# Side-chain preferences of a minibinder against peptide deformylase

The target is bacterial peptide deformylase.

Target sequence: MEEIALRIRVYGDASLRRKARLVRKITKYHRVILSQMAQLMYAESGVGLAAPQVGFDEAMLVVDIGSGLYKLINPVIVRKQGRQSIEEGCLSVPGVCIKVKRAKNVIIQAQDEDGRPISLNAEDLLACVMQHEIDHLQGKLIVDYAPLFKKISIRKKLEAMKQASKNEKMHQSNTKSCELQL

Starting minibinder sequence: GEADLRALFDELRLTPAQRPTFRFMLRNGFSASSLRRQLRALYRHRGIDLDRAELQAIAERIIAAAQ

A model of the two together, with the target as the first chain:
Amino acid sequence: MEEIALRIRVYGDASLRRKARLVRKITKYHRVILSQMAQLMYAESGVGLAAPQVGFDEAMLVVDIGSGLYKLINPVIVRKQGRQSIEEGCLSVPGVCIKVKRAKNVIIQAQDEDGRPISLNAEDLLACVMQHEIDHLQGKLIVDYAPLFKKISIRKKLEAMKQASKNEKMHQSNTKSCELQL
Amino acid sequence: GEADLRALFDELRLTPAQRPTFRFMLRNGFSASSLRRQLRALYRHRGIDLDRAELQAIAERIIAAAQ
């Protein structure tokens, strides 16, 4: 079995802005990637991780907010209800917290790693995390939601991340940020 | 305050990995019903099936302890 070394891509990396492609045929390779994504998510103390964040452009994500691991393939939000806002951090935008408006409840259709259909009713925090990860599959980042004053205050951090990504310099993730990394 | 919340988390046997989610929910003003749903998922993962009233009471204790 070929081992793939996953690393978290940071702001400025082109992979974060590409739309993920649907997985047409789920194979052992996808199951290995999902398992490694989950391990990396836990190692980085995150509650979610999407495939573009590790350089893969296929529609896959993992989420665990402390109550069990979800591994979703081809997730689609089919219904949104209500509104909520939370301060979100992101493993791909270290040191940045953005208050983001999200639906309070979402219904998600997806497949598990064996190709079986999933219908998930996610509420509250789980809904926020799922919407955050699904945004990654569409090339969206939490900084896209930031109001002008916030964009100004974090400009130097974003420019430094962008320069480090361009030069392939690894960003250290030891900076203070949001309590949870979605 | 913090001492009461920590004692309650110990009583509930929340692991260090589980506590940040509850702290985050409290800081962001999630309701007792939202905390109840998180508790339900956690206890079901442990094989423990508490009813809604039991879970609601625990959620309200968490909110009170955080104050």

All structures and outcomes described here are computed predictions, and none has been tested by experiment.

## 1. S34I

The first round makes the substitution S34I in helix 3 of the binder. The starting design has no reliable placement on the target, so S34 has no assignable contacts. The variant ranks worse and is set aside. Its placement is also uncertain, leaving no contacts to explain the result.

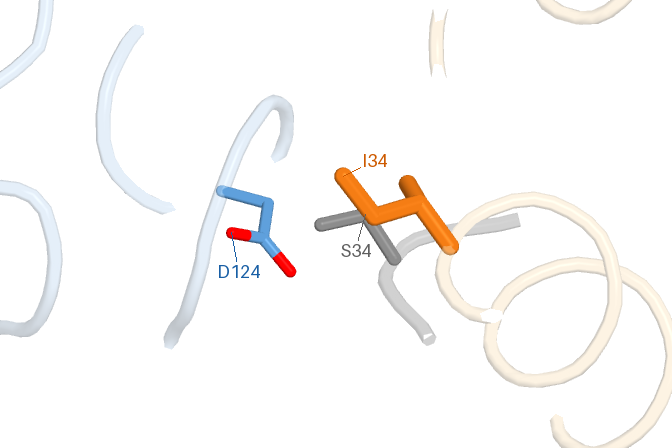
S34I is shown near target D124, with the old side chain in gray, the new one in orange and the target in blue. These views use one predicted model apiece and draw its polar contacts as dashes; a bond that most other predictions lack is treated as absent in the text.

## 2. R23M

R23M replaces a charged helix 2 residue, whose partners are likewise undefined, with a hydrophobic one. The ranking is essentially unchanged, and the starting design remains the running best. The binder still lacks a dependable position on the target.

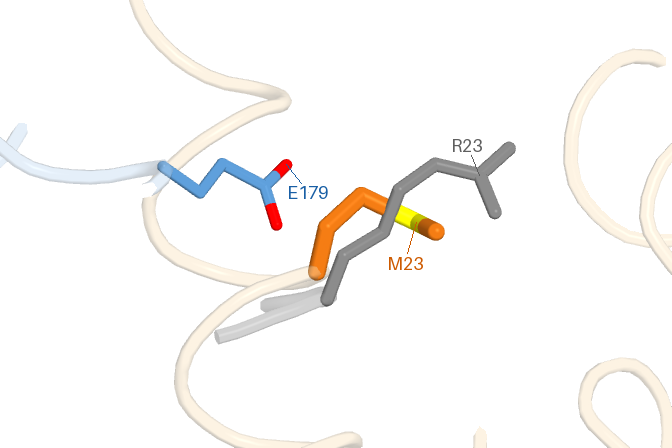
R23M is shown with target E179.

## 3. A41F

A41F puts an aromatic ring on helix 3, in place of an alanine with no assignable contacts. This variant underperforms in silico and is dropped. The complex remains too uncertain to supply a structural reason.

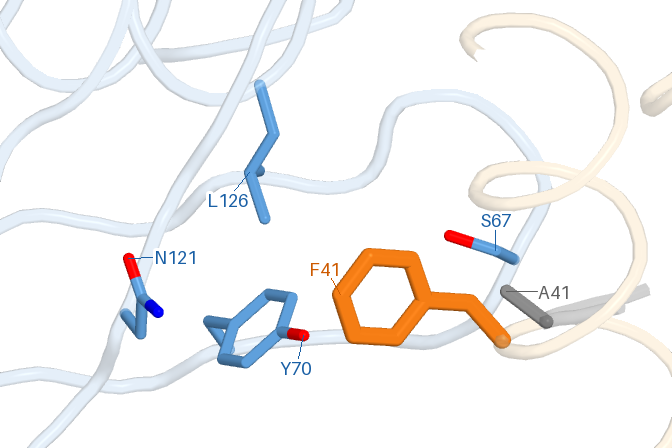
A41F is shown with target S67, Y70, N121 and L126.

## 4. A17L

A17L enlarges an alanine in helix 2, again with no defined contacts beforehand. The predicted effect is large and positive, and the variant becomes the running best. The binder now takes up a well-defined position, with L17 resting against G66 in a target loop. Glycine leaves its backbone accessible, and leucine plausibly reaches a surface there that alanine is too short to cover.

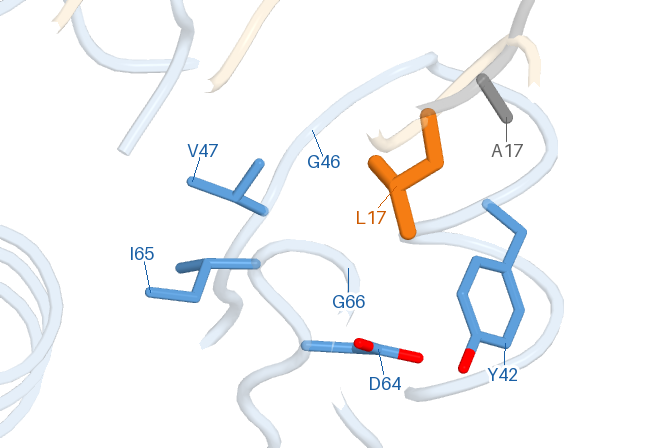
A17L is shown with target Y42, G46, V47, D64, I65 and G66.

## 5. A41Y

With L17 in place, A41Y alters a helix 3 alanine that only grazes target S67. The variant ranks far worse than the running best and is discarded. Y41 does reach target L126, but accommodating its ring may disturb the way helix 3 sits, at a cost greater than the contact repays.

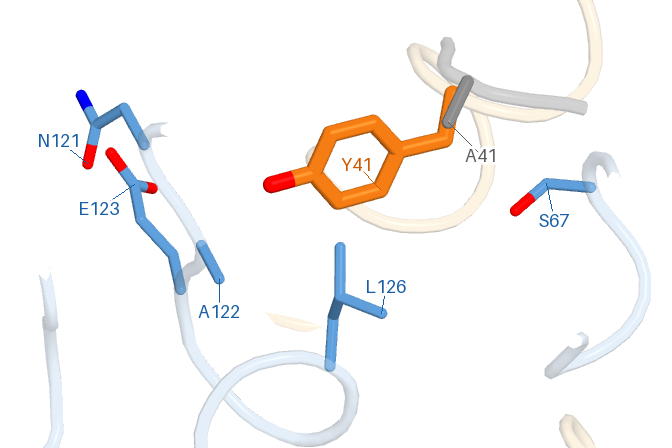
A41Y is shown with target S67, N121, A122, E123 and L126.

## 6. F24L

F24L shrinks a helix 2 residue that lies against target I86, E87, L125, E179 and L180. The predicted effect is neutral, so F24 stays. Leucine keeps L125, E179 and L180 but loses the strand residues I86 and E87. Meanwhile, binder T21 gains contact with target L125, and binder R23 with target E179, which may offset the loss.

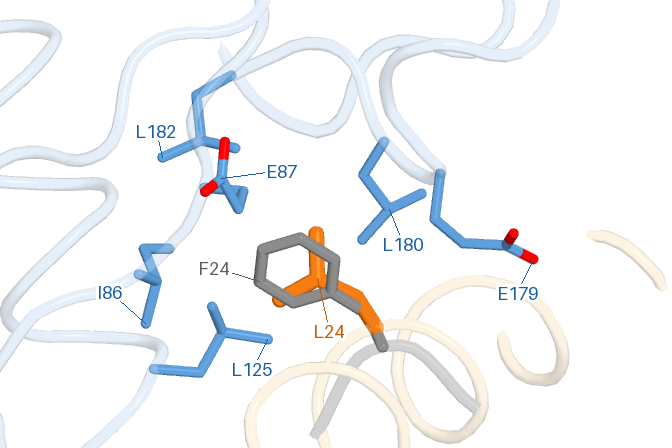
F24L is shown with target I86, E87, L125, E179, L180 and L182.

## 7. T21V

In helix 2, T21 forms a hydrogen bond to the backbone of target I65, and T21V exchanges its hydroxyl for a methyl group. The variant outperforms the running best in silico and is carried forward. V21 packs against I65, and binder R27 gains contact with target E179. Valine is close to threonine in shape, which suggests that nonpolar packing suits this site better than the hydrogen bond does.

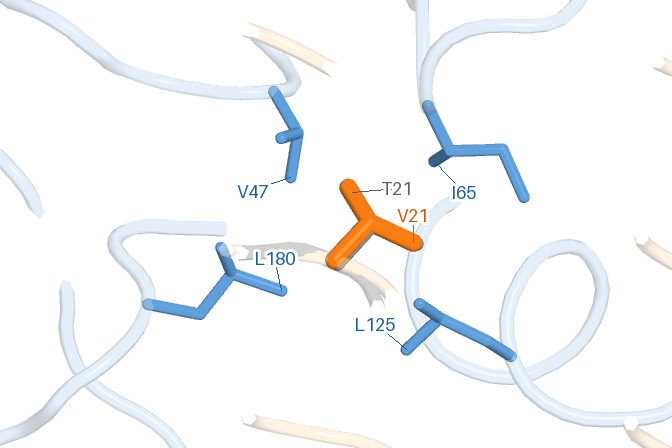
T21V is shown with target V47, I65, L125 and L180.

## 8. A41T

A41T places a small, branched, polar residue where alanine lightly brushes target S67. The predicted effect is negative, and alanine is retained. T41 makes fuller contact with S67, but binder H45, a turn further along helix 3, loses its packing against target S67 and G68. The added bulk appears to gain one contact at a neighbor's expense.

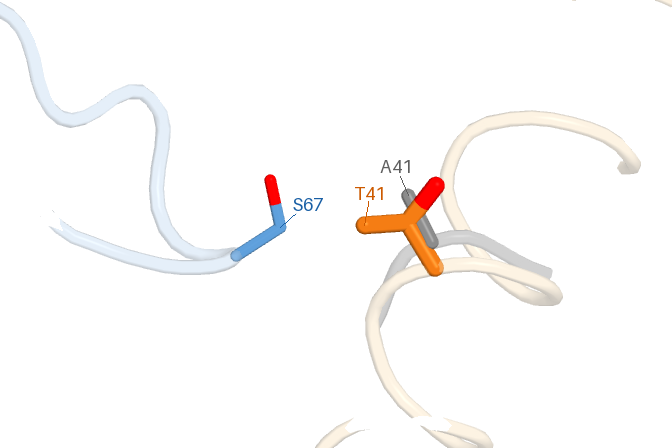
A41T is shown with target S67.

## 9. R23G

R23G removes a helix 2 side chain that has only marginal contact with target E179. The variant ranks level with the running best, which is kept. Glycine is just as marginally in touch with E179, suggesting that the arginine side chain contributes little to the interface.

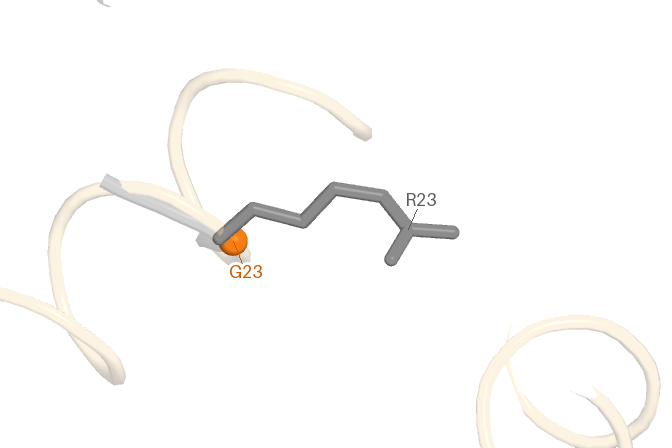
R23G is shown with no target residue close enough to be drawn.

## 10. A41Q

A41Q introduces a long, flexible amide at the helix 3 alanine that skims target S67. It underperforms in silico and is not adopted. Glutamine engages S67 no more than alanine does, so the contacts do not explain the decline. Since phenylalanine, tyrosine and threonine also rank below alanine, limited room is a reasonable inference.

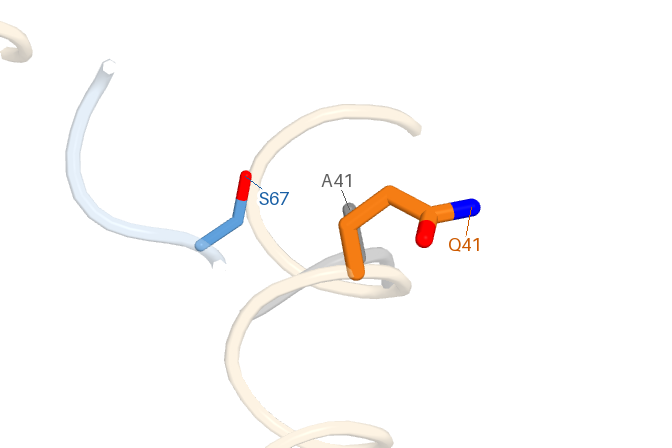
A41Q is shown beside target S67.

## 11. S34N

S34N changes a helix 3 serine that packs against target D124 and forms a hydrogen bond with it. The variant ranks worse, and serine stays. Asparagine preserves both interactions, so no lost contact accounts for the result. Both asparagine and isoleucine are larger than serine, which may mean that a compact residue fits best, although the isoleucine result comes from an uncertain complex.

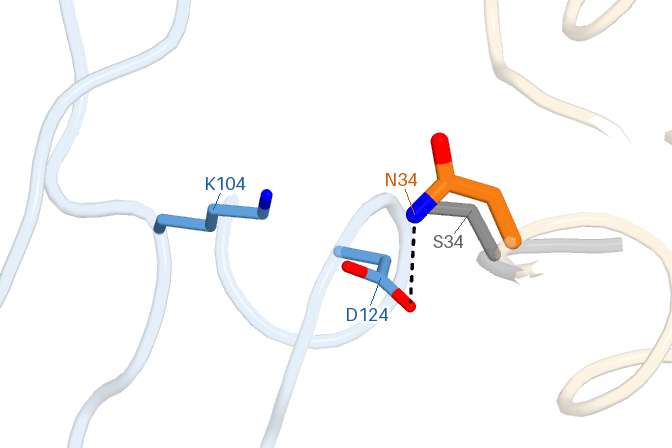
S34N is shown with target K104 and D124.

## 12. N28Q

N28, in helix 2, touches target I86 and forms a hydrogen bond to the backbone of E87. N28Q lengthens it by one methylene group. The variant ranks better and becomes the running best. Q28 keeps both interactions and adds packing against E87. The extra reach probably lets the side chain lie along the target strand while its amide still meets the backbone.

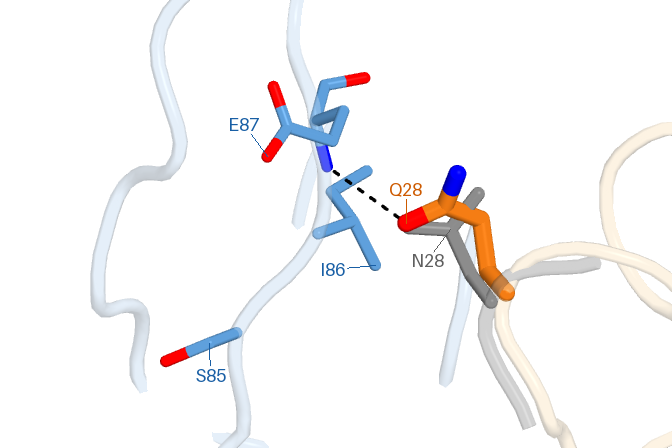
N28Q is shown with target S85, I86 and E87.

## 13. F30R

F30R puts a charge in the binder loop between helices 2 and 3, where phenylalanine rests on target I86, D124 and L125. The predicted effect is strongly negative, and F30 is kept. R30 forms a hydrogen bond to target Q84 but gives up all of the ring's packing. Binder Q28 also loses target I86, and binder S34 loses both interactions with D124. The ring therefore seems to cover a largely hydrophobic patch while holding its neighbors in position.

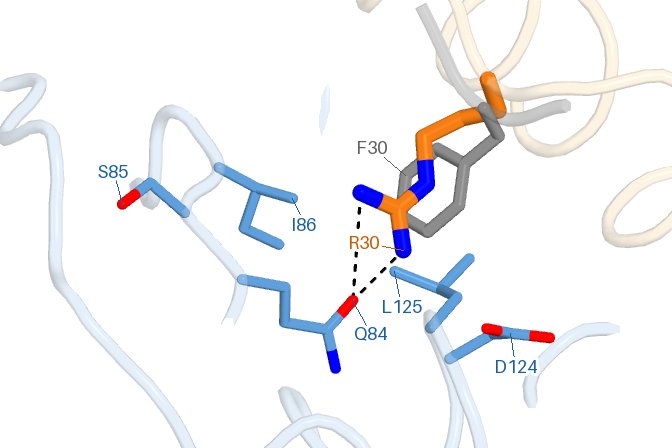
F30R is shown with target Q84, S85, I86, D124 and L125.

## 14. P20R

P20R replaces a helix 2 proline that makes no consistent contact with the target. This variant outperforms the running best in silico and takes its place. R20 reaches the target loop residue S45, packing against it and forming a hydrogen bond to its backbone. The long hydrogen-bond donor likely helps by extending the interface, though removing proline may also benefit the helix.

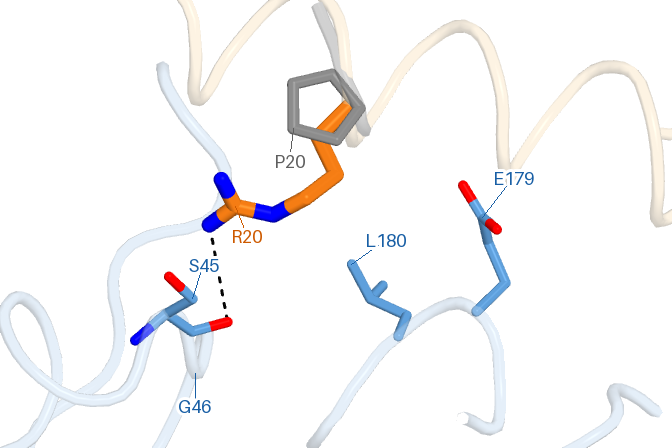
P20R is shown with target S45, G46, E179 and L180.

## 15. Q38E

Q38E converts an amide to a carboxylate in helix 3, where Q38 lies against target I65 and forms a hydrogen bond to its backbone. The ranking hardly moves, so Q38 remains. Glutamate keeps the packing but loses the hydrogen bond, which suggests that this bond adds little.

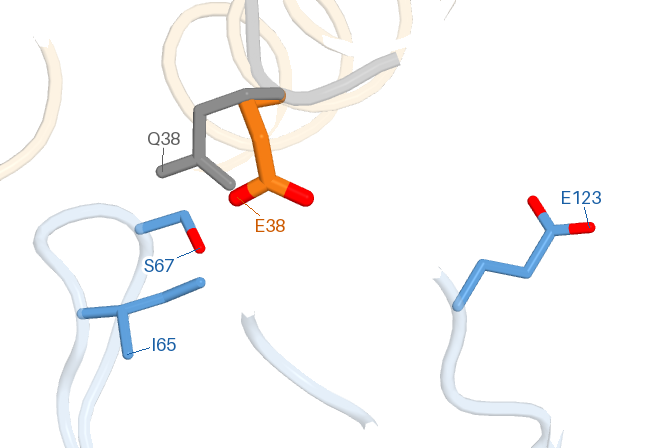
Q38E is shown with target I65, S67 and E123.

## 16. R23Y

R23Y sets an aromatic residue in place of the helix 2 arginine that just reaches target E179. No appreciable change is predicted, and the running best stands. Tyrosine finds no lasting partner on the target. Together with methionine and glycine, it points to a position at the margin of the interface.

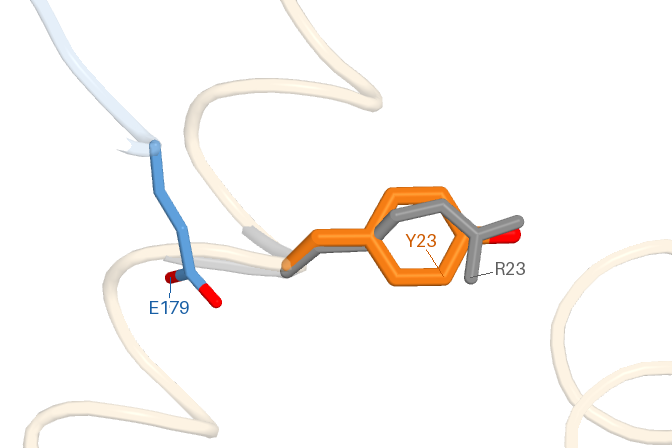
R23Y is shown with target E179.

## The best design and what the target favors

The best design overall carries A17L, P20R, T21V and N28Q. It ranks far better than the start and has a confidently predicted interface.

Final sequence: GEADLRALFDELRLTPLQRRVFRFMLRQGFSASSLRRQLRALYRHRGIDLDRAELQAIAERIIAAAQ

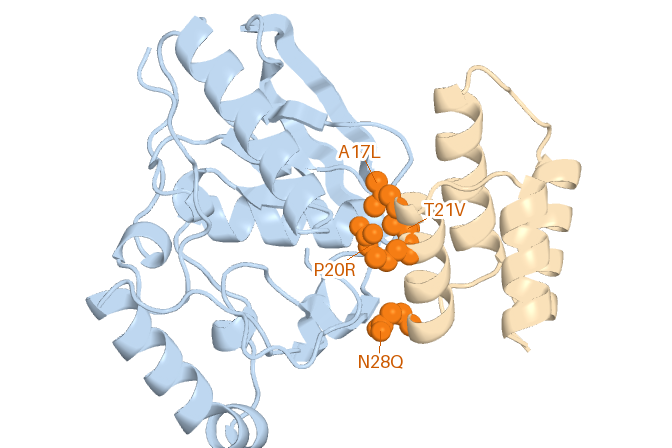
The whole final complex is shown with the target in pale blue, the binder in pale orange and the side chains that differ from the start as orange spheres.

The predictions favor a hydrophobic binder face built from helix 2 and the following loop. Leucine at 17 covers target G66 and gives the largest gain, while valine at 21 meets I65. Binder F24, M25 and F30 gather around target L125, and both phenylalanines also touch I86. Position 24 accepts leucine about equally well.

Around this face, the predictions favor long polar side chains that reach the target backbone: arginine at 20 for S45, and glutamine at 28 for E87. Binder Q18 also bonds to the backbone of target G66. Salt bridges join binder R27 to target E179 and binder R37 to target E123 and D124, although R37 lies near the like charge of target K104. Binder positions 18, 25, 27, 37 and 45 are never varied, so their roles rest on modelled contacts alone.

On helix 3, small residues are preferred at two sites: serine at 34, against target D124, and alanine at 41, beside the target loop where binder H45 meets S67 and G68. Position 38 takes glutamine or glutamate, and position 23 tolerates every residue tried. The changes the predictions advise against are added bulk at 34 or 41 and the exchange of the hydrophobic ring at 30 for a charged residue such as arginine.